Reshaping a minibinder against a DUF3168 domain-containing protein

The binder covered a stretch of β-sheet and its flanking loops on the target, a DUF3168 domain-containing protein from Streptomycetaceae (possibly a single domain of it). The strands offered a mixture of hydrophobic and polar side chains. One loop presented leucine, arginine and proline, while another lay beside a cluster of acidic residues.

Target sequence: MIARLPVTRALAALLAAATGRPCGVGALPRTDAGAPEALPYCVLHPLPWDVQGAPFSDRSEDASALYQAVCVAETTEQAEWLADRVRAAVLERDRVTGRWLHQLDLQPGVTCRGRSIDIDAGTEQAPGDGIVDYMIRFRLDLTSPA

Starting binder, a helical miniprotein of 75 residues: MSEEAEKQYVLIDARVILAVTSFTMKENGESKESIAEFIEEQKKLYGEKIKKVAPSGLKNLKKIIEYFEKKYLNN

Predicted starting complex, target first:
């Protein structure tokens, strides 16, 4: 069985390390002192998984883990800048080895066989708050052998 | 701790959850009534949160809620 929390933590850590900006999980990021983090930052929201088991003779589990990453900024330009970095963090491959450039620190026995963008929703700005967000849905194709 | 920073935090939190969840509900084919119920739940939740931190933020929250109501409920 593939546990959800370790996957969520692995993706959030990957985003924070690769983008150099804070990444919250389900909540906006706060500093160690408890203060709100400065913009820009991202927030990762887990979505319902898409779980497939092989037929009755297979003990492995395949899952599509879905996440929305929301880049929050004060301008469209900054939101797009962070979104570019988020996309690269998840999707970039080493040109020599072909491996993912940024590792997901998954639990033992769980591998990510694919990473893709499900939806690139772009920027959105609600009236009156001066905040721009950029929302991207990522899909991680996970497998756990029996 | 700045009252303005905590107000902004609550307002950003509200807009993010509204954006993520309303979009996902629409993508999954959920009814406008279900989406309206969700938005109403967030209005109550974040209304209480903003009152505790900075009551002046209720005006901003109302604008955010109305934006998502218009966007997803076609009104």
């Amino acid at each position: 069985m593939i546990a959800r929390l370790p996957v969520t933590r692995a993706l959030a850590a990957l985003l924070a390390a690769a983008t150099g900006r804070p990444c919250g999980v389900g909540a906006l990021p706060r500093t160690d002192a408890g203060a709100p983090e400065a913009l820009p930052y991202c927030v990762l929201h887990p979505l319902p998984w898409d779980v497939q088991g092989a037929p009755f003779s297979d003990r492995s589990e395949d899952a599509s883990a879905l996440y929305q990453a929301v880049c929050v900024a004060e301008t469209t330009e900054q939101a797009e800048w962070l979104a570019d970095r988020v996309r690269a963090a998840v999707l970039e491959r080493d040109r020599v080895t072909g491996r993912w450039l940024h590792q997901l620190d998954l639990q033992p026995g769980v591998t990510c066989r694919g990473r893709s963008i499900d939806i690139d929703a772009g920027t959105e700005q609600a009236p009156g708050d001066g905040i721009v967000d950029y929302m991207i849905r990522f899909r991680l194709d996970l497998t756990s052998p029996a | 701790m700045s009252e303005e920073a905590e107000k902004q935090y609550v307002l950003i939190d509200a807009r993010v959850i509204l954006a993520v969840t309303s979009f996902t509900m629409k993508e999954n084919g959920e009814s406008k009534e279900s989406i309206a119920e969700f938005i109403e739940e967030q209005k109550k939740l974040y209304g209480e949160k903003i009152k505790k931190v900075a009551p002046s933020g209720l005006k901003n929250l109302k604008k955010i809620i109305e934006y998502f109501e218009k966007k997803y409920l076609n009104n």

All structures and outcomes described here were predicted by computer, and none was measured in an experiment.

At the start, the binder's first helix ran across the sheet, with Glu6 and Tyr9 near target Arg30 at one end and Phe23 against target Ile119 and Met135 at the other. From the third helix, binder Tyr67 and Lys71 reached target Glu124. Each design mutated the best binder so far, called the baseline, and was compared with it.

F68I, in the third helix, underperformed in silico. Binder Phe68 had only grazed target Glu124, and isoleucine made no lasting contact with the target. Binder Arg15 even gained interactions with target Glu124 and Ala126, so the contacts did not explain the decline. Phe68 stayed.

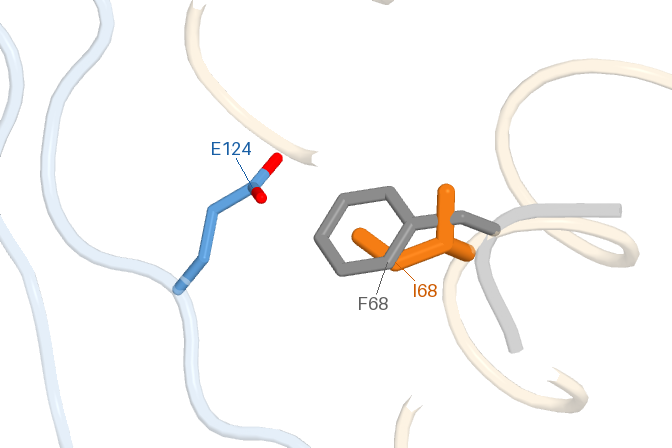
F68I near target Glu124, with the old side chain in gray, the new one in orange and the target in blue. These views use one predicted model apiece and draw its polar contacts as dashes; the description keeps to bonds found in a majority of the models.

With E6F, early in the first helix, computed binding went down. Binder Glu6 had formed a salt bridge with target Arg30 and rested against Pro36. Phenylalanine kept neither contact, and binder Tyr9 lost its hydrogen bond to the backbone of target Leu28. A negative charge probably suited this spot better than an aromatic ring, and the mutation was dropped.

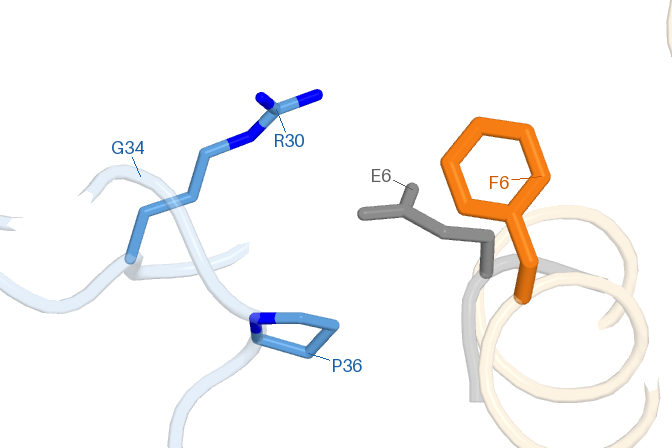
E6F beside target Arg30, Gly34 and Pro36.

Y9R+F23V, at opposite ends of the first helix, was predicted to diminish binding sharply. Binder Tyr9 had hydrogen-bonded to target Leu28 and Arg30, while Phe23 had covered target Ile119 and Met135. The mutant could not be placed reliably on the target, leaving no new contacts to interpret. Repulsion from Arg30 and reduced hydrophobic coverage were both plausible causes. The baseline was unchanged.

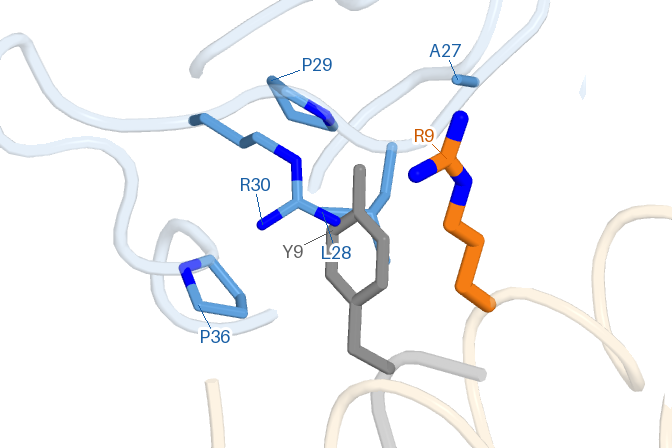
Y9R with target Leu28, Arg30 and Pro36.

The modelled interface deteriorated badly with D13I, in the first helix. Isoleucine lay against target Leu28, as aspartate had, but binder Glu6 lost its hold on target Arg30 and Pro36, and binder Tyr9 lost its hydrogen bond to Leu28. The branched hydrophobic side chain may have disturbed how this whole loop met the helix. Asp13 was retained.

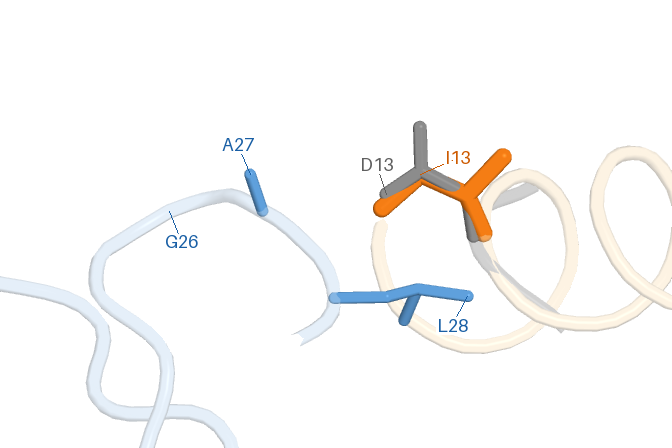
D13I next to target Gly26, Ala27 and Leu28.

V16Q, midway along the first helix, underperformed by a wide margin in silico. Binder Val16 had sat on target His45 and Val70. Glutamine hydrogen-bonded to His45 and touched target Leu28 but gave up Val70. The new bond probably could not repay the cost of burying a longer, polar side chain against the sheet, and valine stayed.

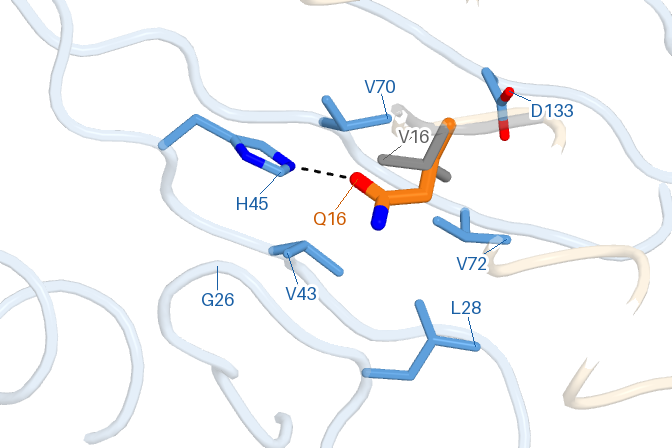
V16Q among target Leu28, Val43, His45 and Val70.

I17F, also in the first helix, left computed binding about level. Binder Ile17 had merely brushed target His45, and phenylalanine found no consistent partner, suggesting that extra bulk had little to offer here. The starting design remained the baseline.

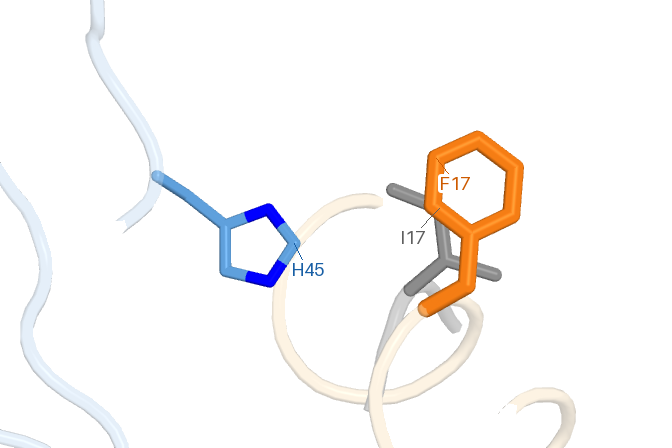
I17F near target His45.

Y9A+I17A outperformed the baseline in silico. Binder Ala9 kept contact with target Pro36 but gave up the tyrosine's interactions with Leu28 and Arg30, and binder Ala17 stayed clear of the target. Meanwhile, binder Asp13 settled against target Ala27 and took over hydrogen bonding to the Leu28 backbone. Removing the large ring may have let the loop approach Asp13, although neither mutation was tested alone. Both were carried forward.

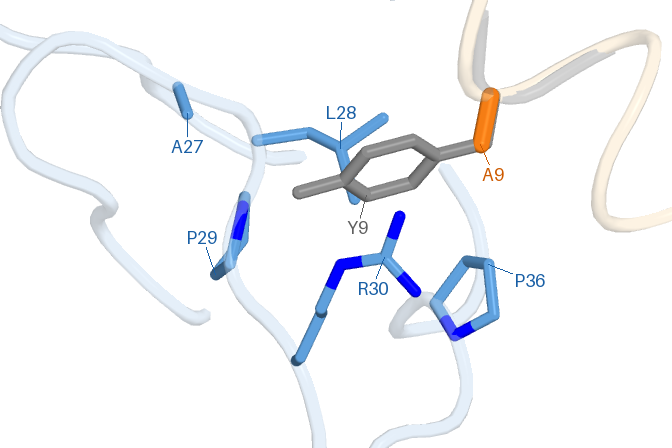
Y9A facing target Ala27, Leu28, Arg30 and Pro36.

Computed binding fell with E6I+F23M+I64S. Binder Ile6 could not keep the salt bridge to target Arg30, and binder Met23 held on to target Ile119 and Ala121 but lost Met135. In the third helix, Ser64 only skimmed the target, much as isoleucine had. The missing salt bridge echoed E6F, but any of the mutations could have contributed, and none was kept.

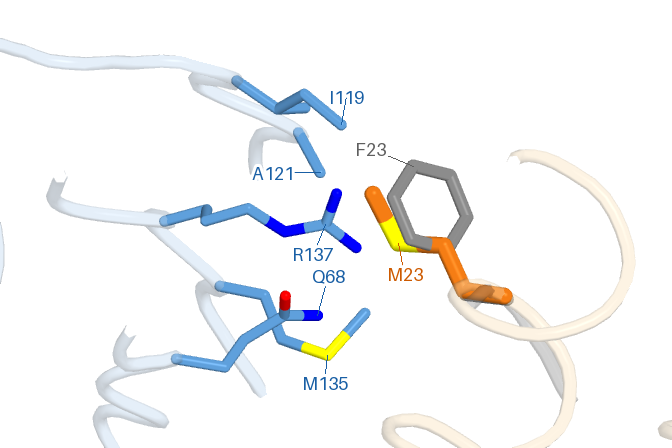
F23M over target Ile119, Ala121 and Met135.

E27Q, late in the first helix, made no appreciable difference to predicted binding. Glutamate and glutamine both leaned on target Ile119, which suggested that this contact depended more on side-chain shape than on charge. The baseline kept Glu27.

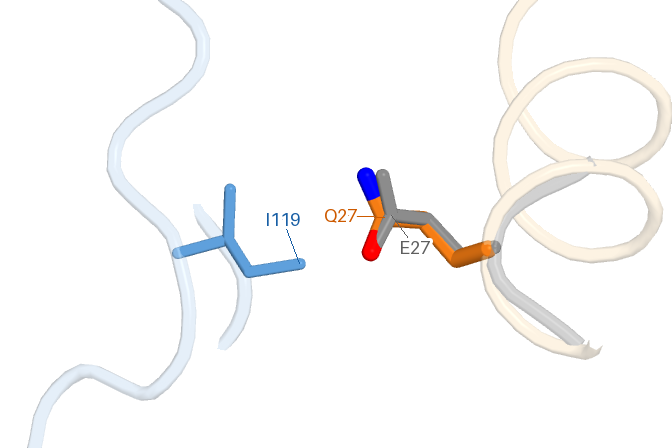
E27Q alongside target Ile119.

With E6V+R15V+Y67F, the modelled interface deteriorated. Binder Val6 lost the salt bridge to target Arg30. Binder Val15 still touched target Ala126 and Ile131, but lacked arginine's salt bridge to Asp129 and its hydrogen bond to the Ile131 backbone. Binder Phe67 preserved the ring contacts without the hydroxyl that had bonded to target Glu124. Nonpolar contact apparently could not replace these polar interactions as a group, and the design was set aside.

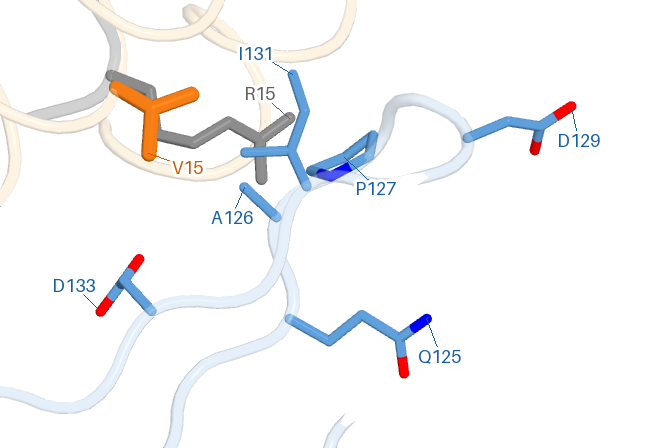
R15V near target Ala126, Asp129, Ile131 and Asp133.

A19K, in the first helix, was predicted to boost binding. Binder Ala19 had scarcely reached target Glu124, Asp133 and Met135. Lysine formed salt bridges with both acids and lay against Met135, while binder Thr24 gained a hydrogen bond to target Gln68. Lysine probably fitted because its hydrocarbon stem could cover methionine while delivering a positive charge to the acidic cluster. This design became the baseline.

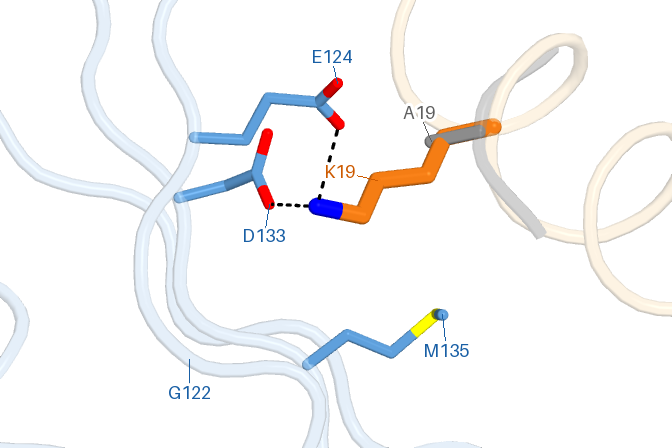
A19K with target Glu124, Asp133 and Met135.

K19F+E27Y+Y67H underperformed in silico. Binder Phe19 touched the same target residues as lysine but could form no salt bridges. Binder Tyr27 still met target Ile119, and binder His67 kept the hydrogen bond to target Glu124 while losing the one to the Gln125 backbone. Removing the charge at position 19 was a likely cause, though it was not isolated. The baseline stood.

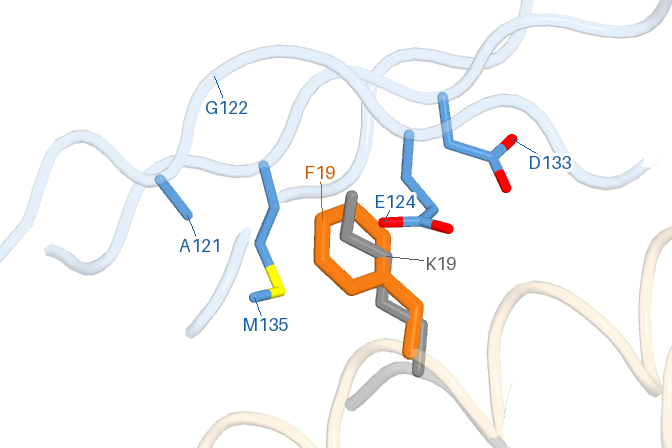
K19F beside target Glu124, Asp133 and Met135.

For D13I+T24E, computed binding went down. Binder Glu24 exchanged threonine's hydrogen bond to target Gln68 for contact with Leu47 and a salt bridge with Arg137. Binder Ile13 stayed against target Ala27 and Leu28 but lost the backbone hydrogen bond. Because D13I had already fared poorly alone, it was the likelier culprit, and the value of Glu24 remained open. Neither was adopted.

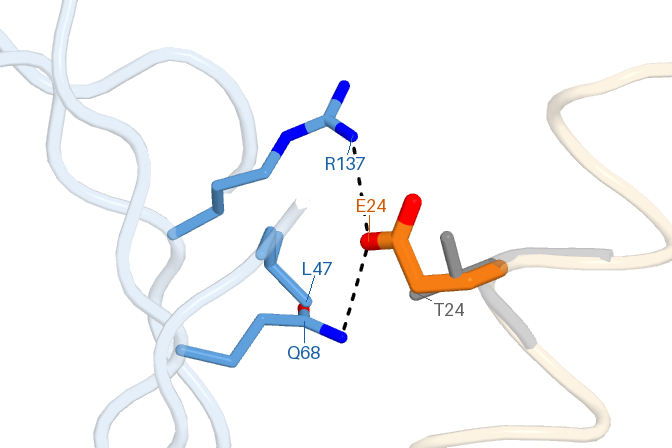
T24E near target Leu47, Gln68 and Arg137.

K19L+Y67A was predicted to diminish binding greatly. Binder Leu19 retained only the contact with target Met135. Binder Ala67 hardly reached target Pro127, whereas tyrosine had lain along Glu124, Ala126 and Pro127 and supplied hydrogen bonds. Binder Asn60 and Ile64 also lost their contacts with that loop. Both helices thus gave up interactions around the acidic cluster, which may explain the size of the drop. The pair was discarded.

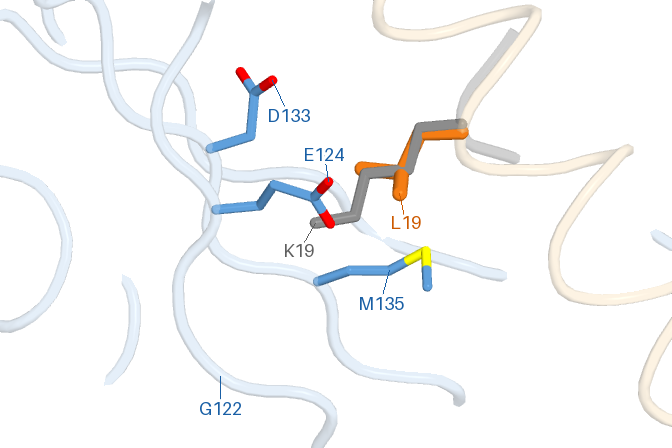
K19L facing target Glu124, Asp133 and Met135.

The modelled interface deteriorated severely with I12W+T24N+Y67T. In the first helix, binder Trp12 kept target Leu28 and Ile131 and added Leu39 and Tyr41, but lost Val72. Binder Asn24 left target Gln68 for Leu47 and a hydrogen bond to Arg137. Binder Thr67, like alanine before it, shed nearly all of tyrosine's contacts. Loss of that ring was a plausible cause, though crowding by tryptophan could not be excluded. The baseline was kept.

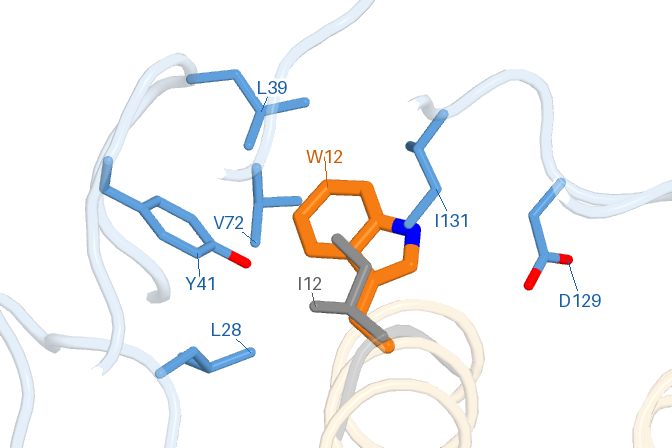
I12W among target Leu28, Leu39, Tyr41, Val72 and Ile131.

With E3K+T24V+L73V, computed binding went up. Binder Val24 traded the hydrogen bond to target Gln68 for hydrophobic contact with Leu47. Binder positions 3 and 73, near the chain ends, had no persistent target contact before or after. Elsewhere, binder Met1, Ala9 and Ile12 picked up target Gly34, Leu28 and Tyr41, respectively. Pairing valine with leucine offered the most direct explanation, but indirect effects of the other mutations were possible. All three were kept.

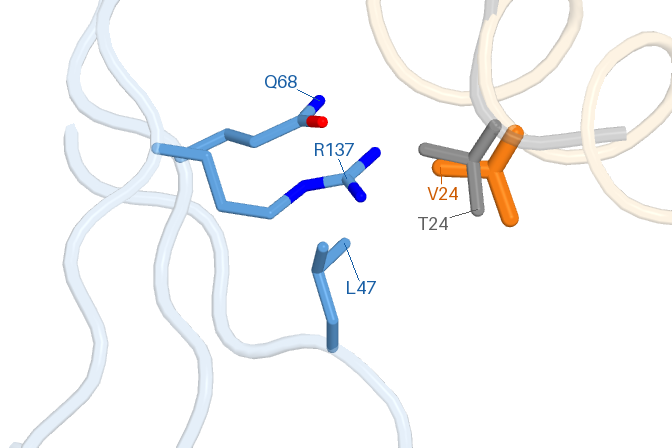
T24V next to target Leu47, Gln68 and Arg137.

That design was the best overall. It carried E3K+Y9A+I17A+A19K+T24V+L73V, far outperformed the starting binder in silico, and had a confidently modelled interface.

Final binder sequence: MSKEAEKQAVLIDARVALKVTSFVMKENGESKESIAEFIEEQKKLYGEKIKKVAPSGLKNLKKIIEYFEKKYVNN

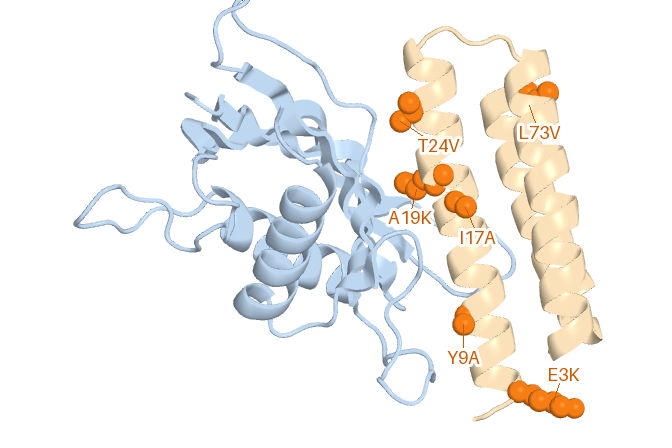
The whole final complex, with the target in pale blue, the binder in pale orange and side chains that differ from the start as orange spheres.

Against this target, the predictions favored a first helix with a hydrophobic stripe over the sheet: binder Ile12 on target Leu28, Tyr41, Val72 and Ile131, a compact Val16 on target Val43, His45 and Val70, Phe23 on target Ile119 and Met135, and Val24 on target Leu47. Along the target's Leu28 to Pro36 loop, they favored an acidic binder Glu6 opposite Arg30 and a binder Asp13 able to hydrogen-bond to the backbone. Small residues at binder positions 9 and 17 did well as a pair.

At the target's acidic cluster of Glu124, Asp129 and Asp133, the predictions favored long, positive side chains, supplied by binder Arg15, Lys19 and Lys71, together with the ring and hydroxyl of binder Tyr67. They argued against hydrophobic replacements at binder positions 6 and 13, glutamine at 16 and isoleucine at 68. Designs that removed the charge at 15 or 19, or replaced Phe23 or Tyr67, also lost computed binding, though those mutations were only examined in combination with others.